Mutating an antibody against a Nocardioides carbonic anhydrase

The target is a carbonic anhydrase from Nocardioides, possibly one domain of it: MTGPTFGAALTCIDGRITGLVVEHLRTTWGVDHVDVVTTPGPETSSGLAAPHLWEALQVSVERHGTHDVAVVGHTDCAANPAADDDRRSQIRDAVAVARTRLPGTTVTGWLAHTHEQRLEEVA

Its site is mostly helical. A polar patch holds E55, Q58 and E62, while a second stretch runs from D93 through A96, V97, T100 and R101 into a loop at P103 and G104.

The starting binder is an antibody Fv: VH: QVKLVQSGAEVKKPGASVKVSCKASGYTITKYVVAWVRQAPGQGLEWIGEIVPRLGKPNYAQKFQGRATMTADTSTSTVYMELSSLRSEDTAVYYCARFDSLKNYMDVWGQGTTVTVSS VL: DIQMTQSPSSLSASVGDRVTITCQASQDILLELNWYQQKPGKAPKLLIYYASTLQSGVPSRFSGSGSGTDYTFTISSLQPEDIATYYCQQVFGYPFTFGGGTKVEIK

Backbone model:
């Protein structure tokens, strides 16, 4: 493996968390860069149904050699007004879906605490 | 045009191994997953596992972990499934199938390979 | 493993009848469910994916519906060529388990 290393995140469009998510995951995985794919409320059924998200993530896997992928929901999400425990459950389900859509990768799930500015690993 | 062609029928004794081949044509095998499914006589379908040919990386159902070995030769567009320590219960038709991870389905199936395990 | 309970195991119906087959998953599978048709001596053929999306070239008399744990496959007007065994398969999580199958016959 030559050149820079990459991971990928499927995360909300909410700019309050994007920088936090990228820096946390880059450090956690020890990679040079994190590819970012966004949709409002990626842990929801409608977020998961968008085929263009999976195409973009598969490009990251194929072209950048991405091995680690994260699905990231967040508190205080306009696109997902669920209670936080329901959010955690949705993230676990979204990780299960992502594992089958991105075979051969390691997929983890995270809840970003928007106001506390920290990530909690959920799956 | 998209096609999976499997190796021929096998008759084996208990304790032996069998290796079934599955040759792809009409598509780029590194863009898809190959799954293996078996069907014992008069029974339903059972998922054995899959391999990501681009990575040479298999994923097995727990029941087959330790007995199944899946490999890919991308230069010949061929995948293989080897099942060791055969028992009479392994008598089945073994299918390979293309799994499309964008759509999450198995859309192209091989013709099947009958494996008979008898003493 | 996610258990798929398919009902009935067999049925007989007349040409033109509406046929309904059900699958129940042991947990929510978020519409990640496919339906296959298998004729004797042949490999399975994909009919429906993502619970309700018809595969290209599949006749419109076949349909799928459901959500959560409960899914239904319907043939609106049974034809002689529909004699087969039908299987559901969840693709939500590994291993990708199948239902036990439903053998459909013409009386």
């Amino acid at each position: 493996m030559t050149g820079p290393t990459f991971g990928a995140a499927l995360t909300c469009i909410d700019g309050r968390i994007t920088g936090l998510v990228v820096e946390h995951l880059r450090t956690t995985w020890g990679v040079d860069h994190v590819d970012v794919v966004t949709t409002p409320g990626p842990e929801t059924s409608s977020g998961l149904a968008a085929p263009h998200l999976w195409e973009a993530l598969q490009v990251s896997v194929e072209r950048h050699g991405t091995h680690d992928v994260a699905v990231v929901g967040h508190t205080d999400c306009a696109a997902n007004p669920a209670a936080d425990d329901d959010r955690r459950s949705q993230i676990r389900d979204a990780v299960a879906v992502a594992r089958t859509r991105l075979p051969g990768t390691t997929v983890t799930g995270w809840l970003a605490h928007t106001h506390e500015q920290r990530l909690e690993e959920v799956a | 045009q998209v096609k999976l062609v499997q190796s021929g029928a096998e008759v084996k004794k208990p304790g032996a191994s069998v290796k079934v081949s599955c040759k792809a044509s009409g598509y780029t095998i590194t863009k898809y997953v190959v799954a293996w499914v078996r069907q014992a006589p008069g029974q339903g379908l059972e998922w054995i596992g899959e391999i990501v040919p681009r990575l040479g990386k298999p994923n097995y159902a727990q029941k087959f972990q330790g007995r199944a070995t899946m490999t890919a030769d991308t230069s010949t567009s061929t995948v293989y499934m080897e099942l060791s320590s055969l028992r009479s219960e392994d008598t089945a038709v073994y299918y390979c199938a293309r799994f499309d991870s964008l759509k999450n389905y198995m859309d192209v199936w091989g013709q099947g390979t009958t494996v008979t395990v008898s003493s | 493993d996610i258990q798929m309970t398919q009902s009935p195991s067999s049925l007989s119906a007349s040409v033109g009848d509406r046929v309904t087959i059900t699958c129940q998953a042991s947990q929510d599978i978020l519409l990640e469910l496919n339906w296959y048709q298998q004729k004797p001596g042949k490999a399975p053929k994909l009919l429906i994916y993502y619970a309700s999306t018809l595969q290209s070239g599949v006749p419109s008399r076949f349909s799928g519906s459901g959500s959560g744990t409960d899914y239904t496959f319907t043939i609106s007007s049974l034809q002689p060529e529909d004699i087969a065994t039908y299987y559901c398969q969840q693709v939500f999580g590994y291993p990708f388990t199948f239902g036990g199958g439903t053998k459909v016959e013409i009386k």

Numbering is sequential along each chain. Binder residues are marked heavy or light, and all others belong to the target. Every structure and binding effect here is computed, not measured. Each round mutates the parent sequence, meaning the best design so far.

Round 1. How does heavy V52A/S101D with light F92Y compare with the parent sequence?

Result: Its predicted affinity falls far short. In the parent, heavy V52 rests against P103, heavy S101 hydrogen-bonds to Q58 and the R101 backbone, and light F92 covers D93, A96 and V97. The variant cannot be placed reliably, so contacts cannot explain the drop.

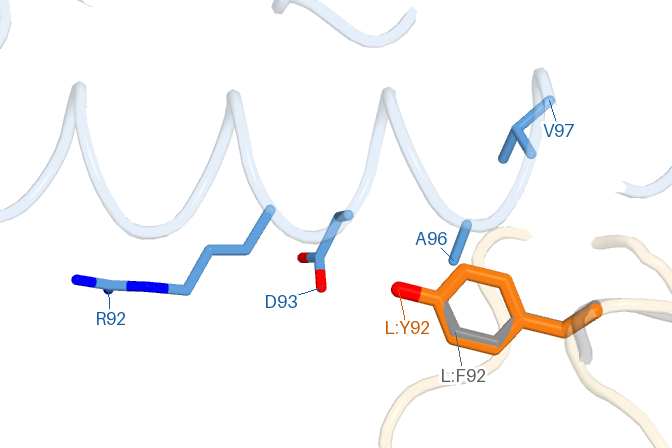
Light F92Y is laid onto the parent's pose near target D93, A96 and V97, with the old side chain gray, the new one orange and target residues blue. Here and below, any dashes link polar atoms that lie close in one sampled model; the text follows the consensus of the predictions, so the two can differ.

Round 2. Is heavy L102T with light E32Q a tighter or a looser binder?

Result: Much looser, by prediction. Light Q32 keeps a hydrogen bond to R101 but gives up the salt bridge, and heavy T102 loses touch with Q58. Heavy S101 also loses its bond to Q58. Removing the charge opposite R101 may contribute.

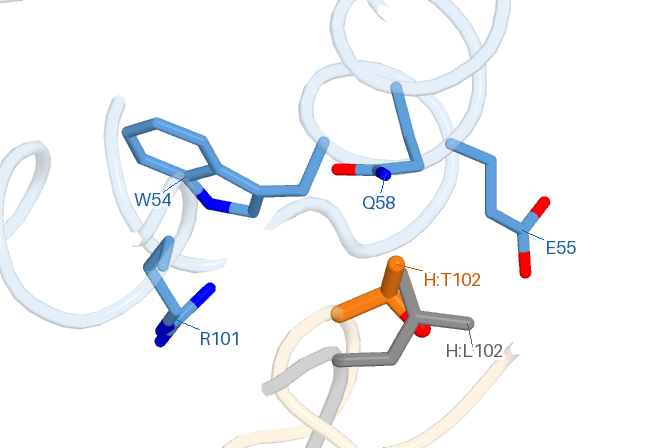
Heavy L102T is shown with target W54, E55, Q58 and R101.

Round 3. Is heavy K57T/S101M/L102V worse at binding than the parent sequence?

Result: Yes, it is predicted to be far worse. The original residues bond to the G104 backbone, Q58 and R101. Methionine cannot replace serine as a hydrogen-bond donor, but the variant's position is too uncertain to establish a cause.

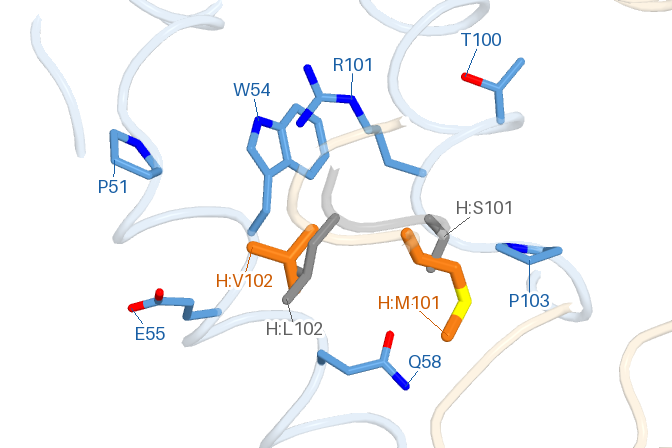
Heavy S101M/L102V is shown with target W54, E55, Q58 and R101.

Round 4. Does heavy S101N with light L33F/Y94F cost any binding?

Result: No, it gains predicted binding and becomes the parent sequence. Heavy N101 keeps the bonds to Q58 and the R101 backbone, a role that suits a neutral amide. Light F94 still meets T100, and light 33 stays off the interface. Light E32 gains contact with V97, while heavy V33 leaves P103. No single mutation can be credited.

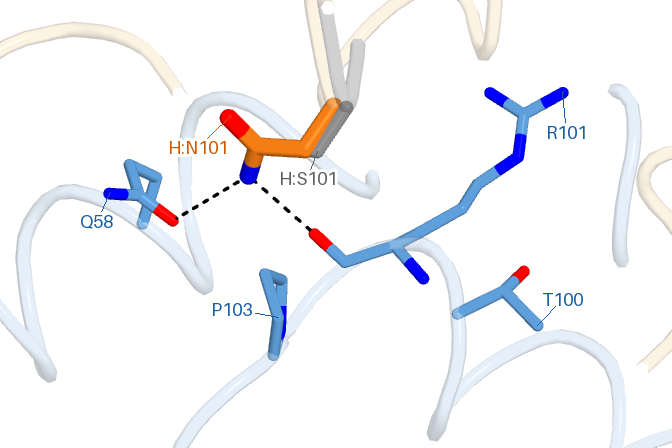
Heavy S101N is shown with target Q58, R101 and P103.

Round 5. Would heavy K31E/E50P be a stronger or a weaker candidate?

Result: Much weaker, the prediction suggests. Reversing the charge at heavy 31 removes its salt bridge to E62. Heavy 50 loses a faint contact with P103, and proline may also distort the binder's backbone.

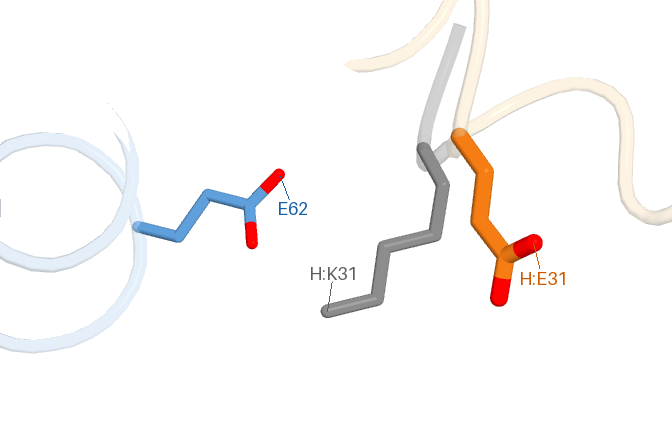
Heavy K31E is shown with target E62.

Round 6. What does light F92W/F94Y do to affinity?

Result: It sharply lowers computed affinity. Light W92 keeps V97 but trades D93 and A96 for L48, while light 94 stays against T100. Hydrogen bonds from heavy L102 to R101 and heavy N104 to T100 disappear, suggesting that the larger ring shifts the fit.

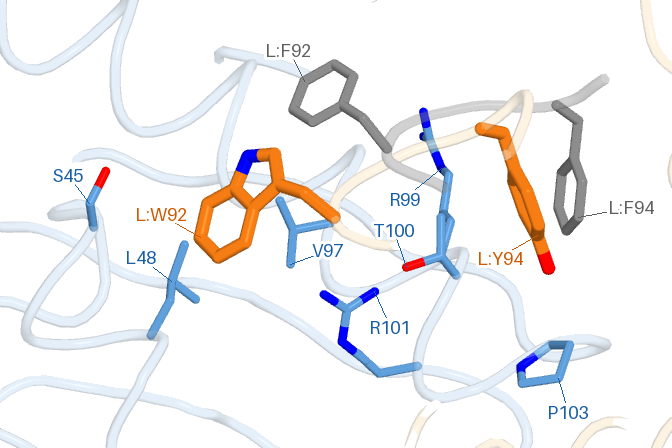
Light F92W/F94Y is shown with target L48, V97 and T100.

Round 7. How does heavy Y105K/M106F with light F94Y compare with the parent sequence?

Result: It outperforms the parent in predicted affinity and is carried forward. Neither heavy position touches the target steadily, before or after. Light Y94 remains on T100, and heavy V33 regains P103. The contacts explain little, so an indirect effect on loop shape is possible.

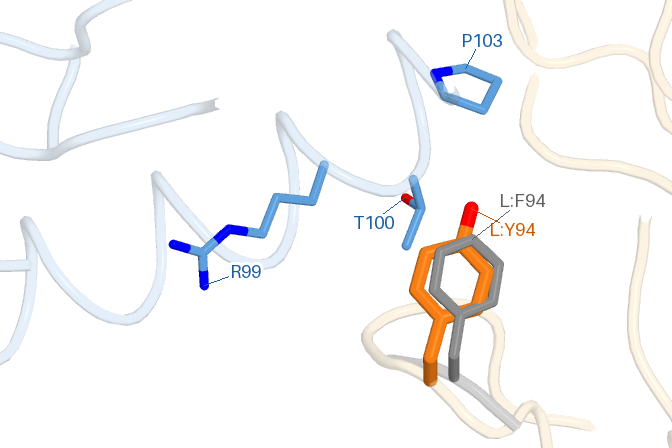
Light F94Y is shown with target R99, T100 and P103.

Round 8. Is heavy V52L/R54E a tighter or a looser binder?

Result: Far looser, as modelled, with no dependable placement. In the parent, heavy V52 meets P103 and heavy R54 grazes V61 and E62. Leucine might crowd the loop, and E62 might repel the new glutamate.

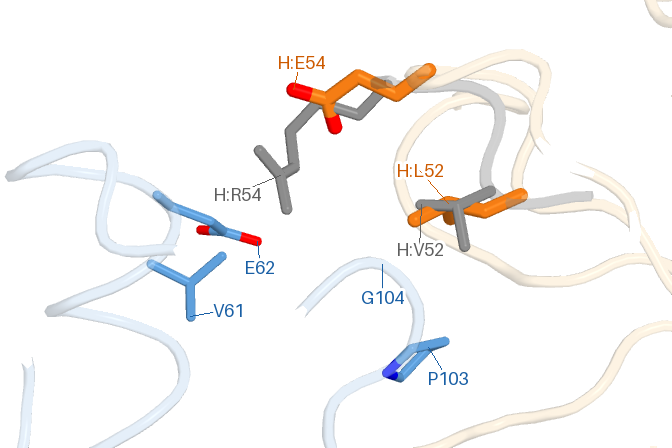
Heavy V52L/R54E is shown with target V61, E62 and P103.

Round 9. Is heavy F99I/L102R worse at binding than the parent sequence?

Result: No, it is predicted to be better and becomes the new parent. Heavy L102 lies against W54 and Q58. Arginine instead lies along E55 and Q58, forms salt bridges with E55 and E62, and keeps the bond from its backbone to R101. Heavy I99 gives up a marginal contact with T100, which heavy N104 now presses against. Matching the acidic patch plausibly helps, though neither mutation is tested alone.

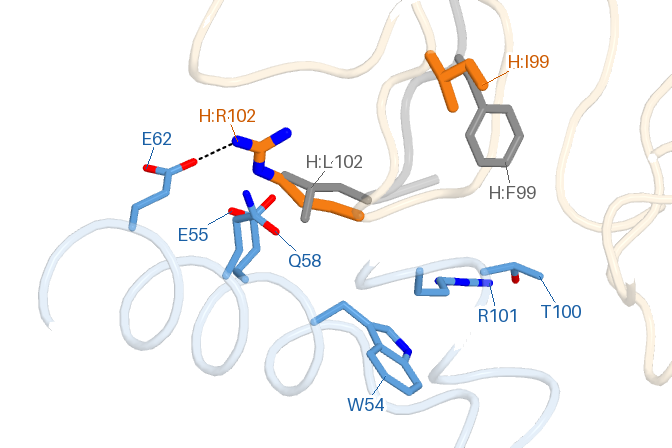
Heavy F99I/L102R is shown with target E55, Q58, E62 and T100.

Round 10. Does heavy K31R with light F96W cost any binding?

Result: Yes, predicted binding drops. Heavy R31 still pairs with E62, and light W96 still meets T100. However, heavy N101 trades its bonds to Q58 and R101 for the T100 backbone, and light V91 loses its backbone bond to T100. Added bulk may disturb these neighbors.

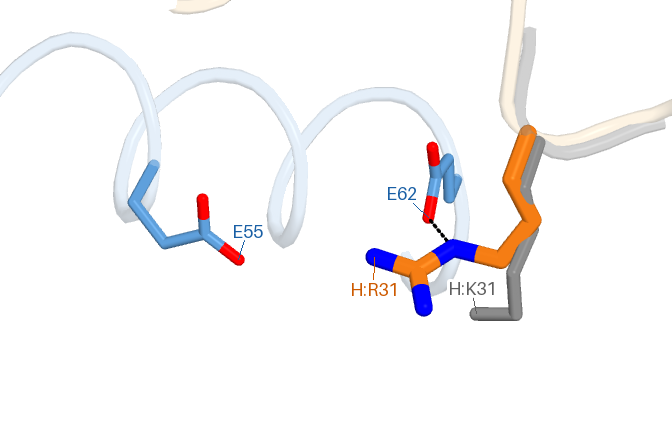
Heavy K31R is shown with target E55 and E62.

Round 11. Would heavy K57E with light Y94R/F96M be a stronger or a weaker candidate?

Result: Weaker, by prediction. Light R94 adds hydrogen bonds to T100, but light M96 only brushes that residue, and heavy E57 loses the bond to the G104 backbone. The new bonds apparently do not repay these losses.

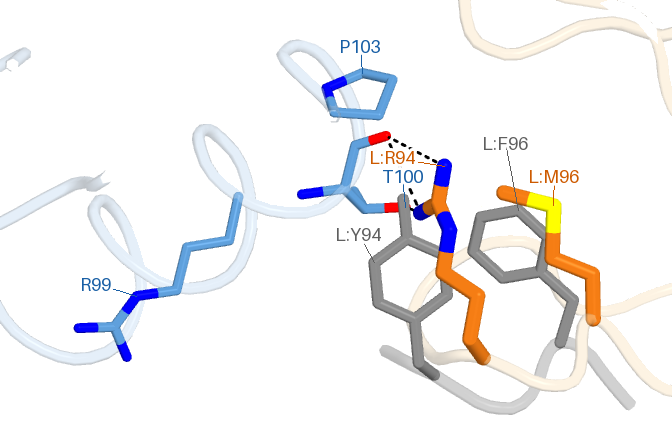
Light Y94R/F96M is shown with target R99, T100 and P103.

Round 12. What does heavy K31S/V52A/R102T do to affinity?

Result: It lowers predicted affinity. Heavy S31 holds E62 by a hydrogen bond instead of a salt bridge, heavy A52 no longer reaches P103, and heavy T102 loses the bridges to E55 and E62. Heavy K103 now pairs with E55, perhaps compensating in part.

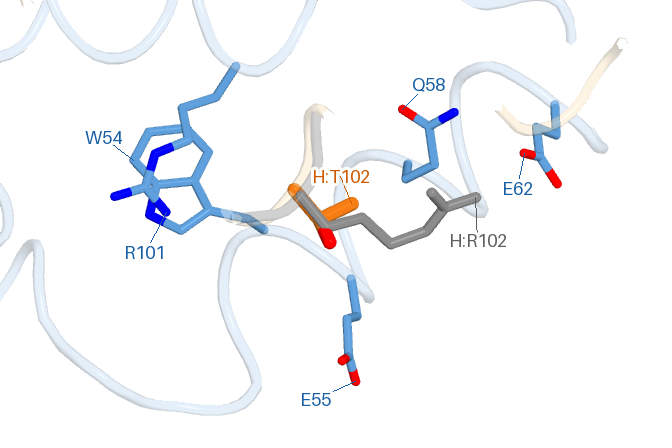
Heavy R102T is shown with target W54, E55, Q58 and E62.

Round 13. How does heavy R54D with light Y50I compare with the parent sequence?

Result: It falls far short in computed affinity. Heavy 54 leaves V61, light 50 leaves A49, and heavy K57 releases G104. As in round 8, an acid at heavy 54 may be unwelcome near E62, although losing the tyrosine ring could also matter.

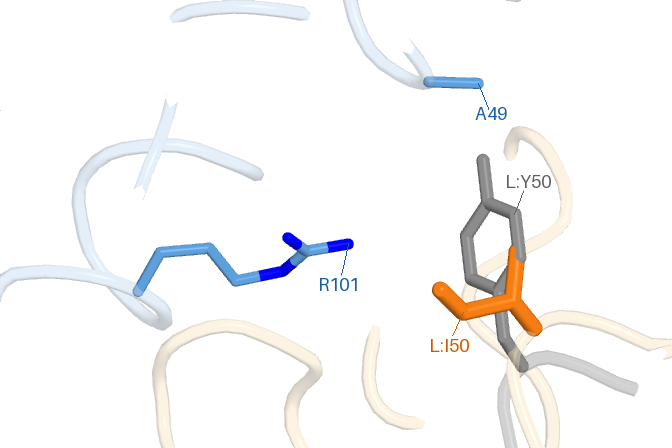
Light Y50I is shown with target A49 and R101.

Round 14. Is light F92H/Y94F/F96Y a tighter or a looser binder?

Result: Looser, as modelled. Light H92 keeps V97 but loses A96. Light F94 and light Y96 stay on T100, the former also reaching R99, while heavy N104 sits less snugly there. The more polar histidine may suit the nonpolar A96 and V97 surface less well.

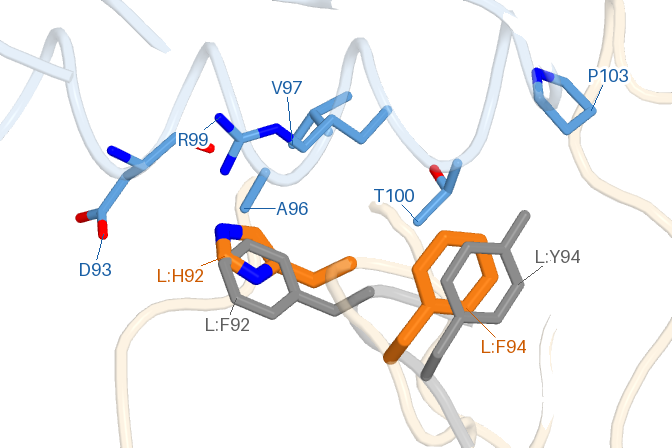
Light F92H/Y94F is shown with target A96, V97, R99 and T100.

Round 15. Is heavy L55S/N101D with light F92M worse at binding than the parent sequence?

Result: Yes, it is predicted to be worse. Heavy S55 loses G104, and light M92 exchanges V97 for D93. Heavy D101 keeps its bond to Q58 but not to the R101 backbone, probably because aspartate cannot donate a hydrogen bond as serine and asparagine can.

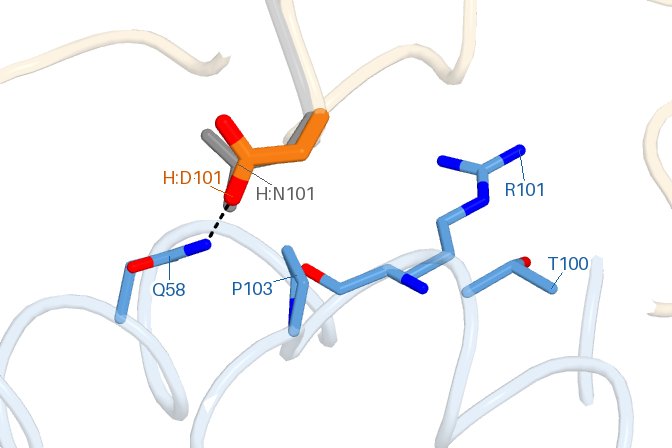
Heavy N101D is shown with target Q58, R101 and P103.

Round 16. Does heavy N104S with light L30F/F92R cost any binding?

Result: Yes, the predicted loss is large. In the parent, heavy N104 bonds to T100, light L30 touches D93, and light F92 covers A96 and V97. Arginine seems ill suited to that nonpolar surface, but no trustworthy bound structure emerges to confirm this.

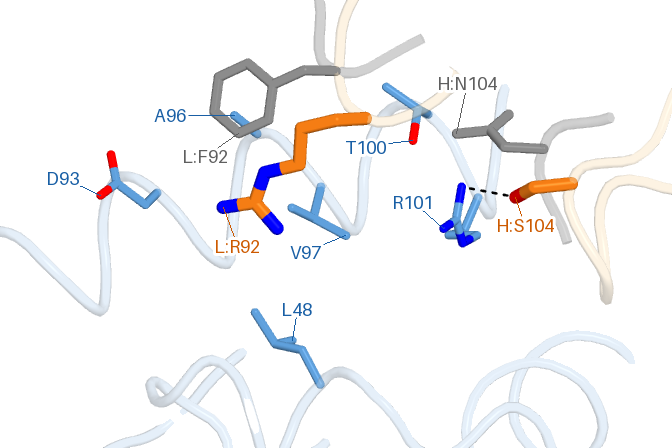
Heavy N104S and light F92R are shown with target A96, V97, T100 and R101.

The best design comes from round 9 and is predicted to bind far better than the start. It carries heavy F99I/S101N/L102R/Y105K/M106F and light L33F, with light 94 back at tyrosine.

Its sequence is: VH: QVKLVQSGAEVKKPGASVKVSCKASGYTITKYVVAWVRQAPGQGLEWIGEIVPRLGKPNYAQKFQGRATMTADTSTSTVYMELSSLRSEDTAVYYCARIDNRKNKFDVWGQGTTVTVSS VL: DIQMTQSPSSLSASVGDRVTITCQASQDILLEFNWYQQKPGKAPKLLIYYASTLQSGVPSRFSGSGSGTDYTFTISSLQPEDIATYYCQQVFGYPFTFGGGTKVEIK

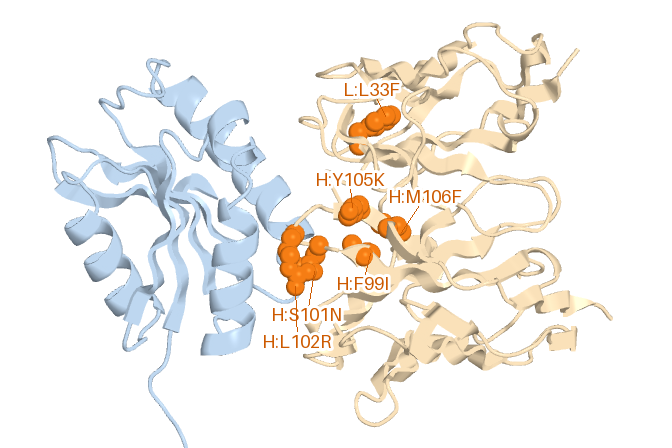
The final complex shows the target in pale blue and the binder in pale orange, with side chains that differ from the start as orange spheres.

The predictions favor positive charge facing the target's acidic patch, with heavy K31 at E62 and heavy R102 at E55 and E62. They favor neutral hydrogen-bonding side chains at heavy 101, for Q58 and the R101 backbone, and at heavy 104, for T100. An acid at light 32 complements R101. Aromatic rings supply much of the packing: light F92 on A96 and V97, light Y94 and light F96 on T100, and light Y50 on A49. Heavy V52, heavy L55 and heavy K57 hold the loop at P103 and G104.

Because the mutations come in groups, advice on any one position is an inference. With that caution, the predictions favor avoiding acids at heavy 31, 54, 57 and 101, keeping valine at heavy 52, and keeping phenylalanine at light 92 and 96 over larger, more polar or more flexible side chains.